The target is a phosphohydrolase from Eubacteriales.

Target sequence: MLLGTLKKDREIKALLHCADNQLDAMGYTEHSFRHVSIVCQRVEKILAAVGCDEKEIEIGKIAGFLHDLGNCVNRKDHAHSGAILAYTLLVKKGMNYADAARVMEAIGNHDEETGQVASKLSAALILADKSDVHRTRVRKLKISQDGLVDKDDIHDRVNYAVVMSDIAIDKDAGQIKFLFQIDTGICTAMDYFEIFLDRMKMCKKAAEYLGFEFMLEINDYRLA

Starting minibinder sequence: QEEKKEKKKKKFLEEFLEKLERFQKRFKKFEKKFKKKPSNSGSDGDPDDDDGDSKTKEEFEEELKEFAEEFKLMKQIFKLFYQVFMKQ

In silico complex, binder last:
């Protein structure tokens, strides 16, 4: 099973489109695919750094591609509904049962409220997904020439403030780092604290599962 | 400008102290689950006063470790965001 084949699949495209109905306008389709593409790339980078082979990396990228599929059912519990739906779709399209089950586990565990780190795949997916904090995550409908239309949404403020986000893996130091550059004029320190505490707890567990220490750098200041 | 910076520092500290207070309340609730003290236990022997200690020693130690790691992380995040937002 190859990710490239799934990207062209009409059934999967229809379900992903349903999951993100805000992409019906022409200019918004690339926005959703950007997040998924970044998650797939970061899953690959993480799994390669821990020594996974090409087959395992491909399975992980498929999990990254489908991880938000459950939004087509309901945003609430989307990790669980998406995991079951992904398993069913992947088996229907000829994926090995054991490999489809690994994708199901990774997707089902990626949400910080309900998930647990249970495999290399779920650990990598959690890290990759939670690392994508960036202004491109804010829907174009919520952005005007003057910035955010609704400044009361904490998630929009936190994402819009981030002008660069990346991961770095230092095998010699045994560290996986999130690297953010933020505009401190857009959101407050407490906005970040509110969102990041639970996220960092999950990311620390995921990094430890992979044998790494989790690190965070914001505007060149290091979590210490 | 100096007044605005001082006001931001005060607000940040107040909000962090509120987070610490909520954390302390959660920790006190956790401690109560593992500490039982009979009060008014003379002749009534009310089982409703018995909080129960259904948790194993291993479960207690694991939860305590999670509280300790959360507190450490709260301190680290506070220091980081102070540097990012207030030390500019």
């Amino acid at each position: 099973m190859l990710l490239g084949t799934l990207k062209k699949d009409r059934e999967i495209k229809a379900l992903l489109h349903c999951a993100d109905n805000q992409l019906d306008a022409m200019g918004y389709t690339e926005h959703s695919f950007r997040h998924v593409s970044i998650v797939c790339q970061r899953v690959e980078k993480i799994l390669a750094a821990v020594g996974c082979d090409e087959k395992e990396i491909e399975i992980g990228k498929i999990a990254g591609f489908l991880h938000d599929l459950g939004n087509c059912v309901n945003r609430k519990d989307h990790a669980h509904s998406g995991a079951i739906l992904a398993y069913t779709l992947l088996v229907k399209k000829g994926m090995n049962y054991a490999d489809a089950a690994r994708v199901m586990e990774a997707i089902g565990n990626h949400d910080e409220e309900t998930g647990q780190v249970a495999s290399k795949l779920s650990a990598a997916l959690i890290l990759a997904d939670k690392s994508d904090v960036h202004r491109t995550r804010v829907r174009k409908l919520k952005i005007s020439q003057d910035g955010l239309v609704d400044k009361d949404d904490i998630h929009d403020r936190v994402n819009y403030a981030v002008v660069m986000s990346d991961i770095a893996i230092d095998k010699d130091a045994g560290q996986i780092k999130f690297l953010f550059q933020i505009d401190t004029g857009i959101c407050t320190a407490m906005d970040y604290f509110e969102i990041f505490l639970d996220r960092m707890k999950m990311c620390k567990k995921a990094a430890e599962y992979l044998g790494f220490e989790f690190m965070l750098e914001i505007n060149d200041y290091r979590l210490a | 400008q100096e007044e605005k910076k001082e006001k931001k520092k005060k607000k940040f500290l107040e909000e962090f102290l509120e987070k610490l207070e909520r954390f302390q309340k959660r920790f006190k609730k956790f401690e109560k689950k593992f500490k039982k003290k009979p009060s008014n236990s003379g002749s009534d022997g009310d089982p409703d006063d018995d909080d129960g200690d259904s948790k194993t020693k291993e479960e207690f130690e694991e939860e305590l470790k999670e509280f300790a790691e959360e507190f450490k992380l709260m301190k680290q995040i506070f220091k980081l965001f102070y540097q990012v937002f207030m030390k500019q």

All structures and binding changes described here are computational predictions, not experimental observations.

The first variant makes two changes to the starting design, our initial parent: Glu15Asp in helix 1 and Val84Ala in helix 2. Glu15 rests against the target's Met190, and Val84 against its Ile182, Ile218 and Tyr221. The predicted change in binding is a large decrease. No reliable bound structure emerges. Losing valine's hydrophobic bulk is a plausible cause, though Asp15 may contribute.

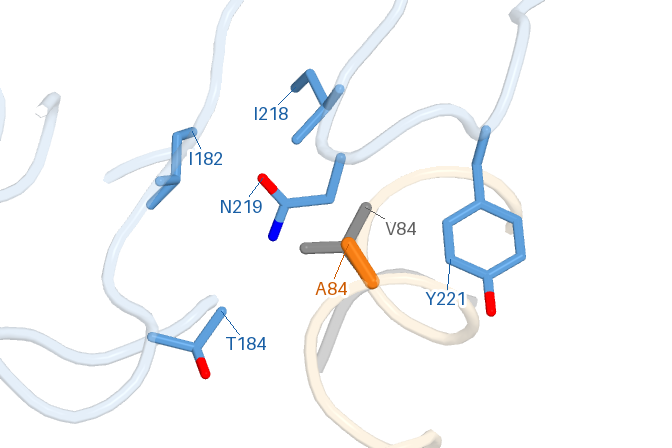
Val84Ala near target Ile182, Ile218 and Tyr221, with the old side chain gray, the new one orange and target residues blue. Throughout, dashed lines are the polar contacts of just the one model drawn; the discussion ignores those that don't recur across predictions.

Lys19Tyr replaces a helix 1 lysine that lies on the target's Met190 and Phe193 and forms a salt bridge with Glu194. The model estimates that binding hardly changes, so the parent stays. Tyrosine keeps both hydrophobic neighbors and adds Leu197, which perhaps offsets the lost salt bridge.

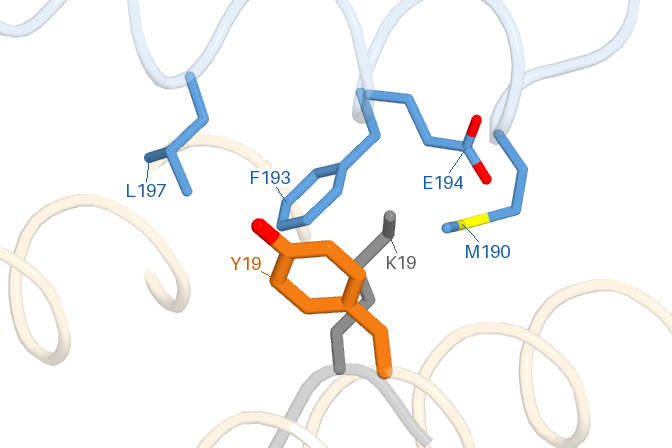
Lys19Tyr with target Met190, Phe193, Glu194 and Leu197.

Glu15Gln, beside the target's Met190, comes with Ile77Pro, where helix 2 meets the target's Phe193, Leu197 and Met200. Introducing the pair lowers predicted affinity sharply. The binder can no longer be placed with confidence. I suspect the proline, which lacks the amide hydrogen that a helix needs, but it is not tested alone.

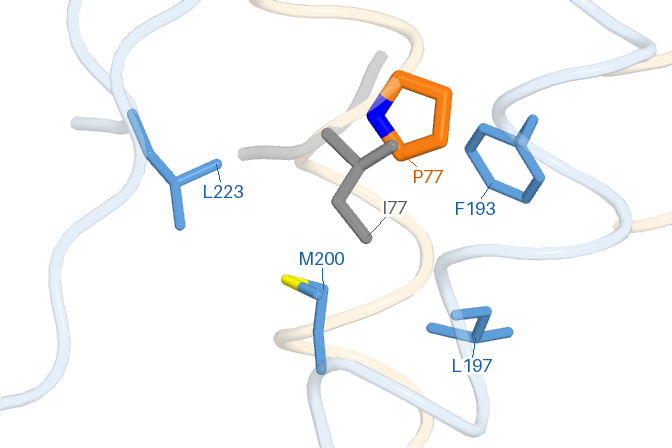
Ile77Pro, overlaid on the parent's pose, near target Phe193, Leu197 and Met200.

Next come Gln83Met and Phe85Gln. Gln83 touches the target's Tyr221, while Phe85 sits among its Ile182, Thr184, Cys187, Thr188, Ala189 and Tyr192. When you put both into the binder, predicted affinity falls steeply. There is no dependable complex to inspect, but a polar amide is probably a poor substitute for a ring in that largely nonpolar site.

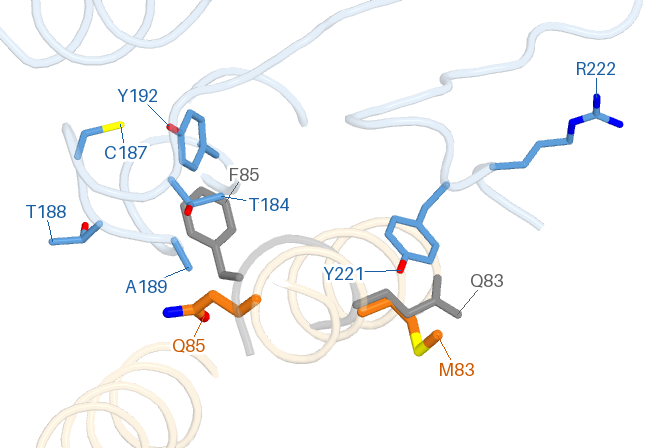
Phe85Gln and Gln83Met with target residues including Thr184, Ala189, Tyr192 and Tyr221.

Leu80Tyr alters a helix 2 leucine lying against the target's Leu216, Ile218, Tyr221, Arg222 and Leu223, and Gln88Arg alters the binder's terminal residue, which only grazes Tyr221. The computed result is a large loss of binding. The binding mode becomes uncertain. Tyrosine may be too bulky for the leucine's place, although the arginine cannot be excluded.

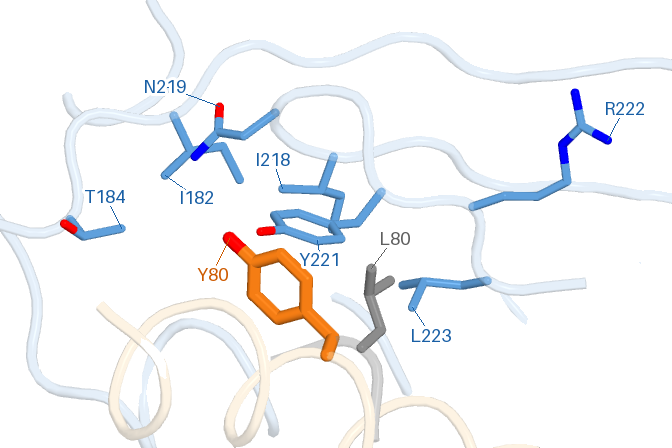
Leu80Tyr near target Ile218, Tyr221, Arg222 and Leu223.

Phe81Leu, on its own, replaces a helix 2 ring that contacts the target's Tyr192, Phe193 and Ile218. The model estimates a large boost in binding, and this variant becomes the parent. Leucine keeps both aromatic neighbors, gives up Ile218 and picks up Ala189. A smaller aliphatic side chain may fit more comfortably against the target's rings and let the helix settle.

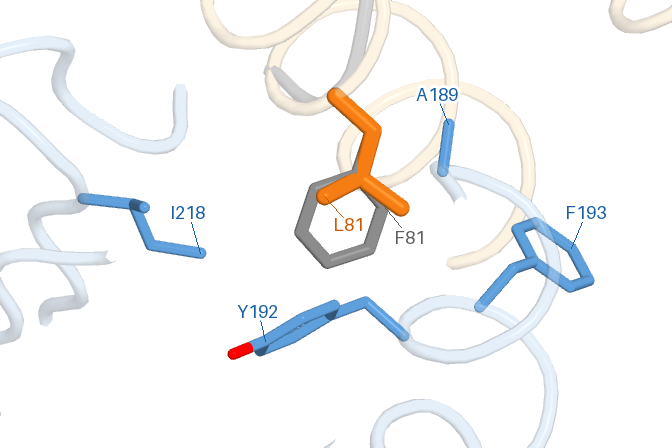
Phe81Leu with target Ala189, Tyr192, Phe193 and Ile218.

On that background, Leu73Gln is paired with Leu80Met. Leu73, in helix 2, touches the target's Leu197, Met200, Lys201 and Lys204, and Leu80 covers the patch around its Leu216 and Ile218. Introducing them is predicted to reduce affinity greatly. No convincing complex results. Glutamine's polarity or methionine's flexibility could each loosen the hydrophobic face of the helix.

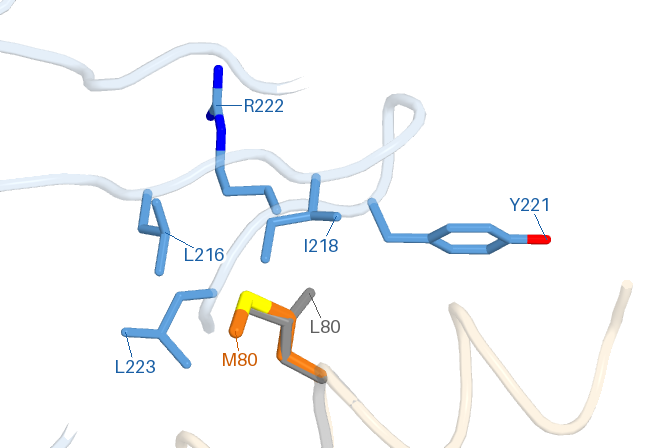
Leu80Met near target Leu216, Ile218 and Leu223.

Glu70Asp shortens the helix 2 residue that forms a salt bridge with the target's Lys201, while Gln83Ile changes the one lying on its Tyr221. When you make both changes, modelled affinity drops far below the parent's. The new contacts cannot be read reliably. Aspartate may fall short of the lysine, and both replacements favor a helix less than the originals do.

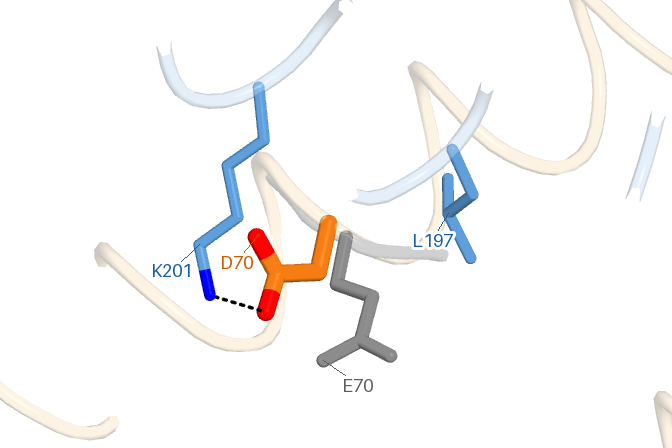
Glu70Asp with target Leu197 and Lys201.

Phe12Val and Gln88Gly follow. Phe12, in helix 1, covers the target's Ala189 and Met190, whereas Gln88 has no lasting contact in this parent. The predicted effect on binding is a large decrease. Valine reaches Ala189 but not Met190, and the glycine makes no stable contact either, so the missing ring is the likelier cause.

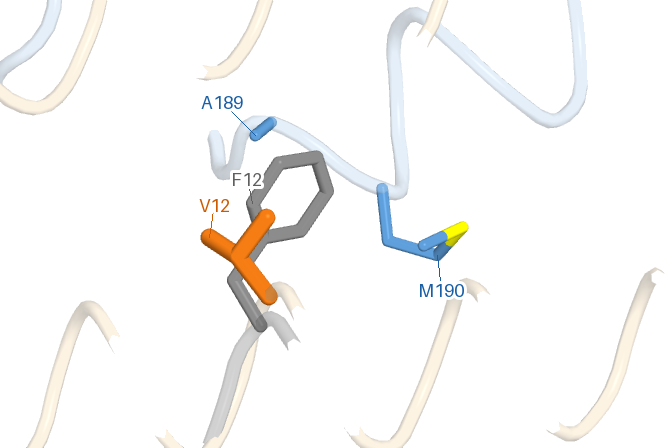
Phe12Val with target Ala189 and Met190.

Met74Ser changes a single helix 2 residue that leans on the target's Phe193 and Leu197. The model estimates that binding is greatly diminished. It finds no trustworthy placement for the binder, presumably because serine is too short and polar to cover those hydrophobic side chains.

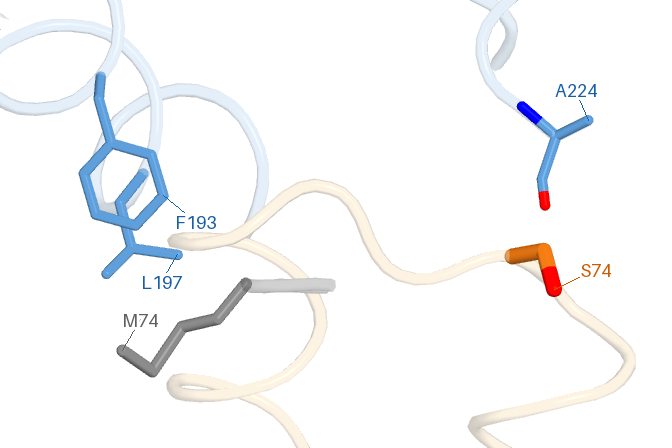
Met74Ser, overlaid on the parent's pose, near target Phe193 and Leu197.

Ile77Val comes with Leu80Glu. Ile77 contacts the target's Phe193, Leu197 and Met200, and Leu80 spans its Leu216, Ile218 and Tyr221 through Leu223. Introducing the two cuts predicted affinity heavily. Valine retains only Phe193. Glutamate keeps Leu216 and Ile218, hydrogen bonding to the latter's backbone, but loses the rest. Elsewhere, the binder's Gln76 leaves target Leu223 and Ala224, and its Leu81 leaves Ala189. Binder Val84 gains target Asp220, and binder Glu69 forms a salt bridge with Lys204 while approaching the like-charged Glu208. The new polar interactions apparently cannot repay the lost packing.

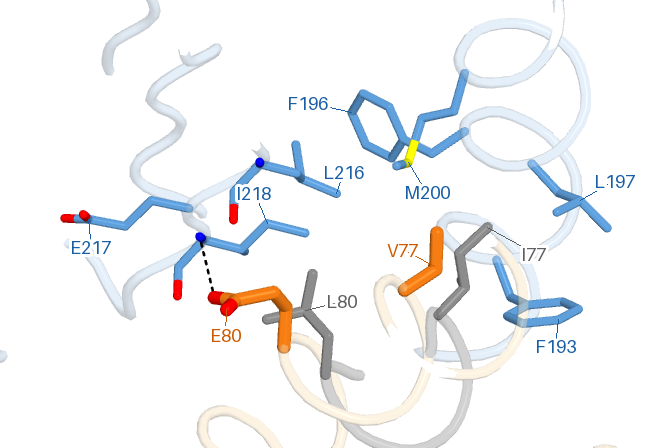
Ile77Val and Leu80Glu with target residues including Phe193, Leu197, Met200, Leu216 and Ile218.

Ile77Leu revisits that isoleucine over the target's Phe193, Leu197 and Met200, together with Asp48Met at a binder loop position with no persistent contact. When you put these in, predicted affinity rises, and both are carried forward in the new parent. Leucine keeps the isoleucine's neighbors and also reaches Phe196, while Met48 stays unengaged. Branching farther from the backbone may suit both the site and the helix, but the two changes are not separated.

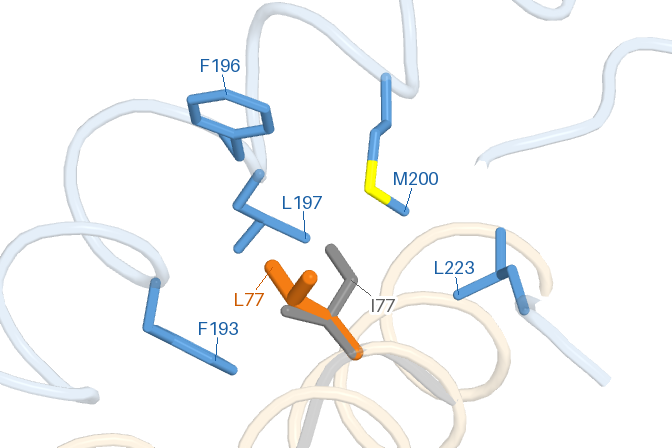
Ile77Leu with target Phe193, Phe196, Leu197 and Met200.

Leu73Met and Phe85Met are tried together. Leu73 now touches the target's Met200, Lys201 and Lys204, and Phe85 still occupies the site between its Ile182 and Tyr192. The computed change in binding is negligible, and the parent is kept. Met73 has the same partners as the leucine. Met85 holds only Thr184, Ala189 and Tyr192, and binder Lys19 loses target Met190. Methionine seems to preserve enough hydrophobic character at both positions.

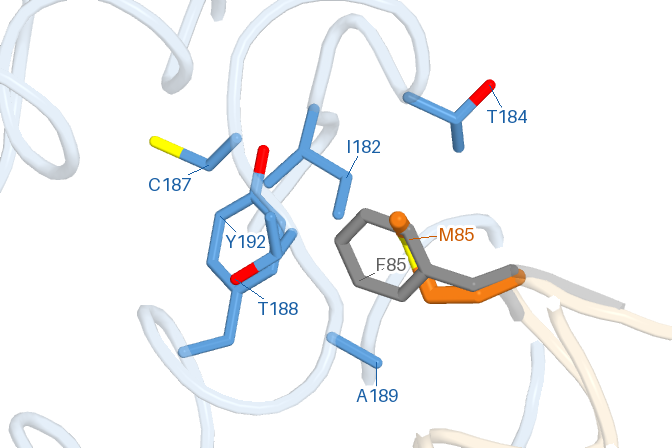
Phe85Met near target Ile182, Thr184, Ala189 and Tyr192.

Leu80Ala isolates the leucine that covers the target's Leu216, Ile218, Tyr221, Arg222 and Leu223. The model estimates weaker binding. Alanine touches only Leu223, and binder Gln76 loses target Ala224. Since alanine suits a helix well, the cost probably comes from leaving this patch uncovered.

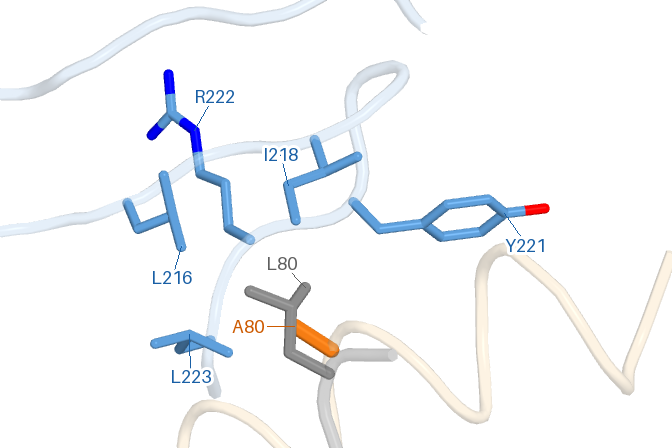
Leu80Ala with target Leu216, Ile218, Tyr221, Arg222 and Leu223.

Gly52Asp adds a charge early in helix 2, where the glycine has no regular contact with the target. Introducing it leaves predicted affinity about the same, and it is not kept. The aspartate also finds no partner. Binder Val84 loses its contact with target Asn219, apparently at little cost.

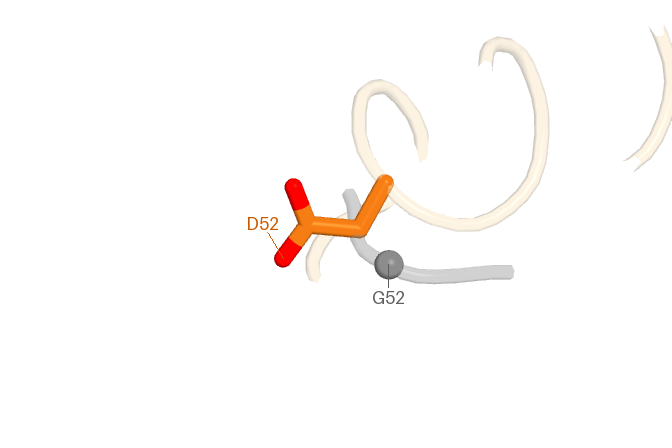
Gly52Asp, with no target residue near enough to draw.

Glu66Ser replaces a helix 2 glutamate that just brushes the target's Lys205. When you make this change, modelled affinity holds, and the parent stays. Serine makes no consistent contact, which suggests that the glancing interaction is worth little.

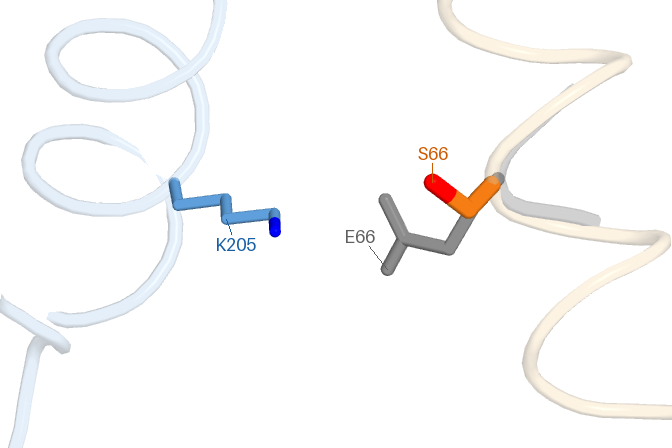
Glu66Ser with target Lys205.

Met74Ser returns, now in the parent carrying Leu77 and Met48, where Met74 still rests on the target's Phe193 and Leu197. The predicted change is again a large decrease in binding. Once more the complex is poorly defined, so the nearby Leu77 does not seem able to stand in for the methionine.

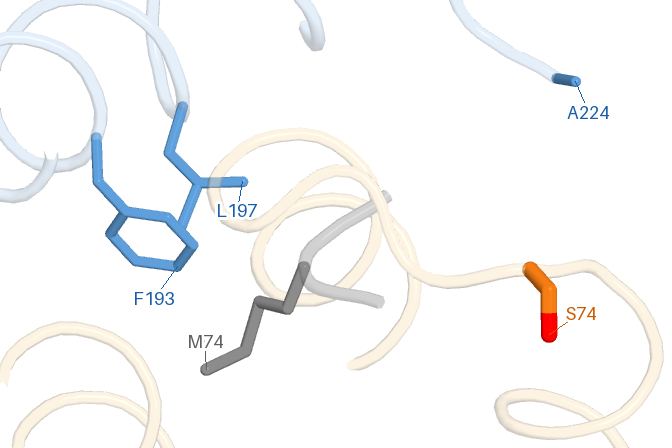
Met74Ser, superimposed on the parent's pose, with target Phe193, Leu197 and Ala224.

Glu21Lys reverses a charge at a helix 1 position that does not steadily engage the target. The model estimates essentially unchanged binding, and the change is dropped. Lysine is equally uninvolved, which probably explains the indifference.

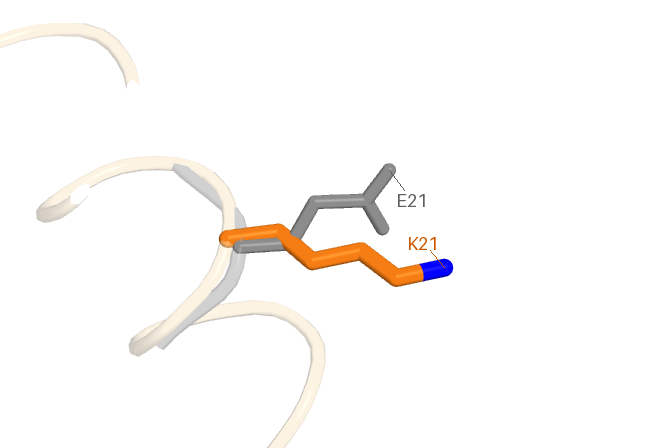
Glu21Lys, with no target residue close enough to show.

The best design overall carries Asp48Met, Ile77Leu and Phe81Leu. It has a confidently modelled interface and is predicted to bind far better than the start.

Final sequence: QEEKKEKKKKKFLEEFLEKLERFQKRFKKFEKKFKKKPSNSGSDGDPMDDDGDSKTKEEFEEELKEFAEEFKLMKQLFKLLYQVFMKQ

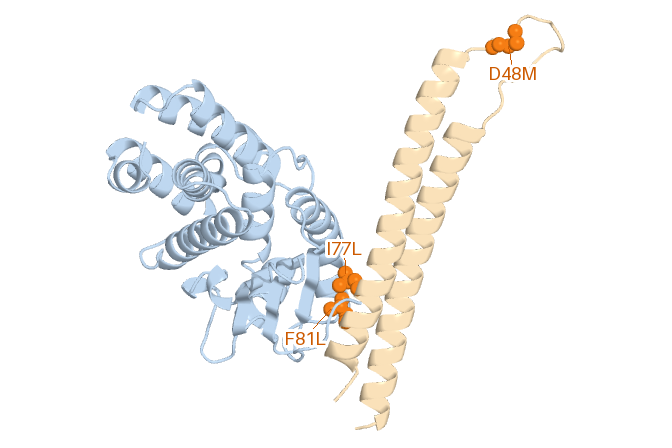
The whole final complex, with the target pale blue, the binder pale orange and the side chains that differ from the start as orange spheres.

For this target, the predictions favor a continuous hydrophobic face on the binder's helix 2. Met74 and Leu77 cover the target's Phe193 and Leu197, with Leu77 extending to Phe196 and Met200. At binder position 81, leucine is clearly preferred over phenylalanine against the target's Tyr192 and Phe193. Leu80 and Val84 cover the target's strands around Ile218, and no variant replacing either does as well. Binder positions 73 and 85 appear to need sizeable nonpolar side chains, with methionine tolerated at both. Around this core, the predictions support keeping the binder's Phe12 over target Met190 and, less certainly, its Glu70 paired with Lys201, while position 19 accepts lysine or tyrosine.

The clearest things to avoid are small side chains at binder positions 74 and 80. The paired changes also argue against proline or valine at 77 and polar replacements at 73, 80 or 85. Altering charge at the binder's peripheral positions 21, 52 and 66 makes little predicted difference.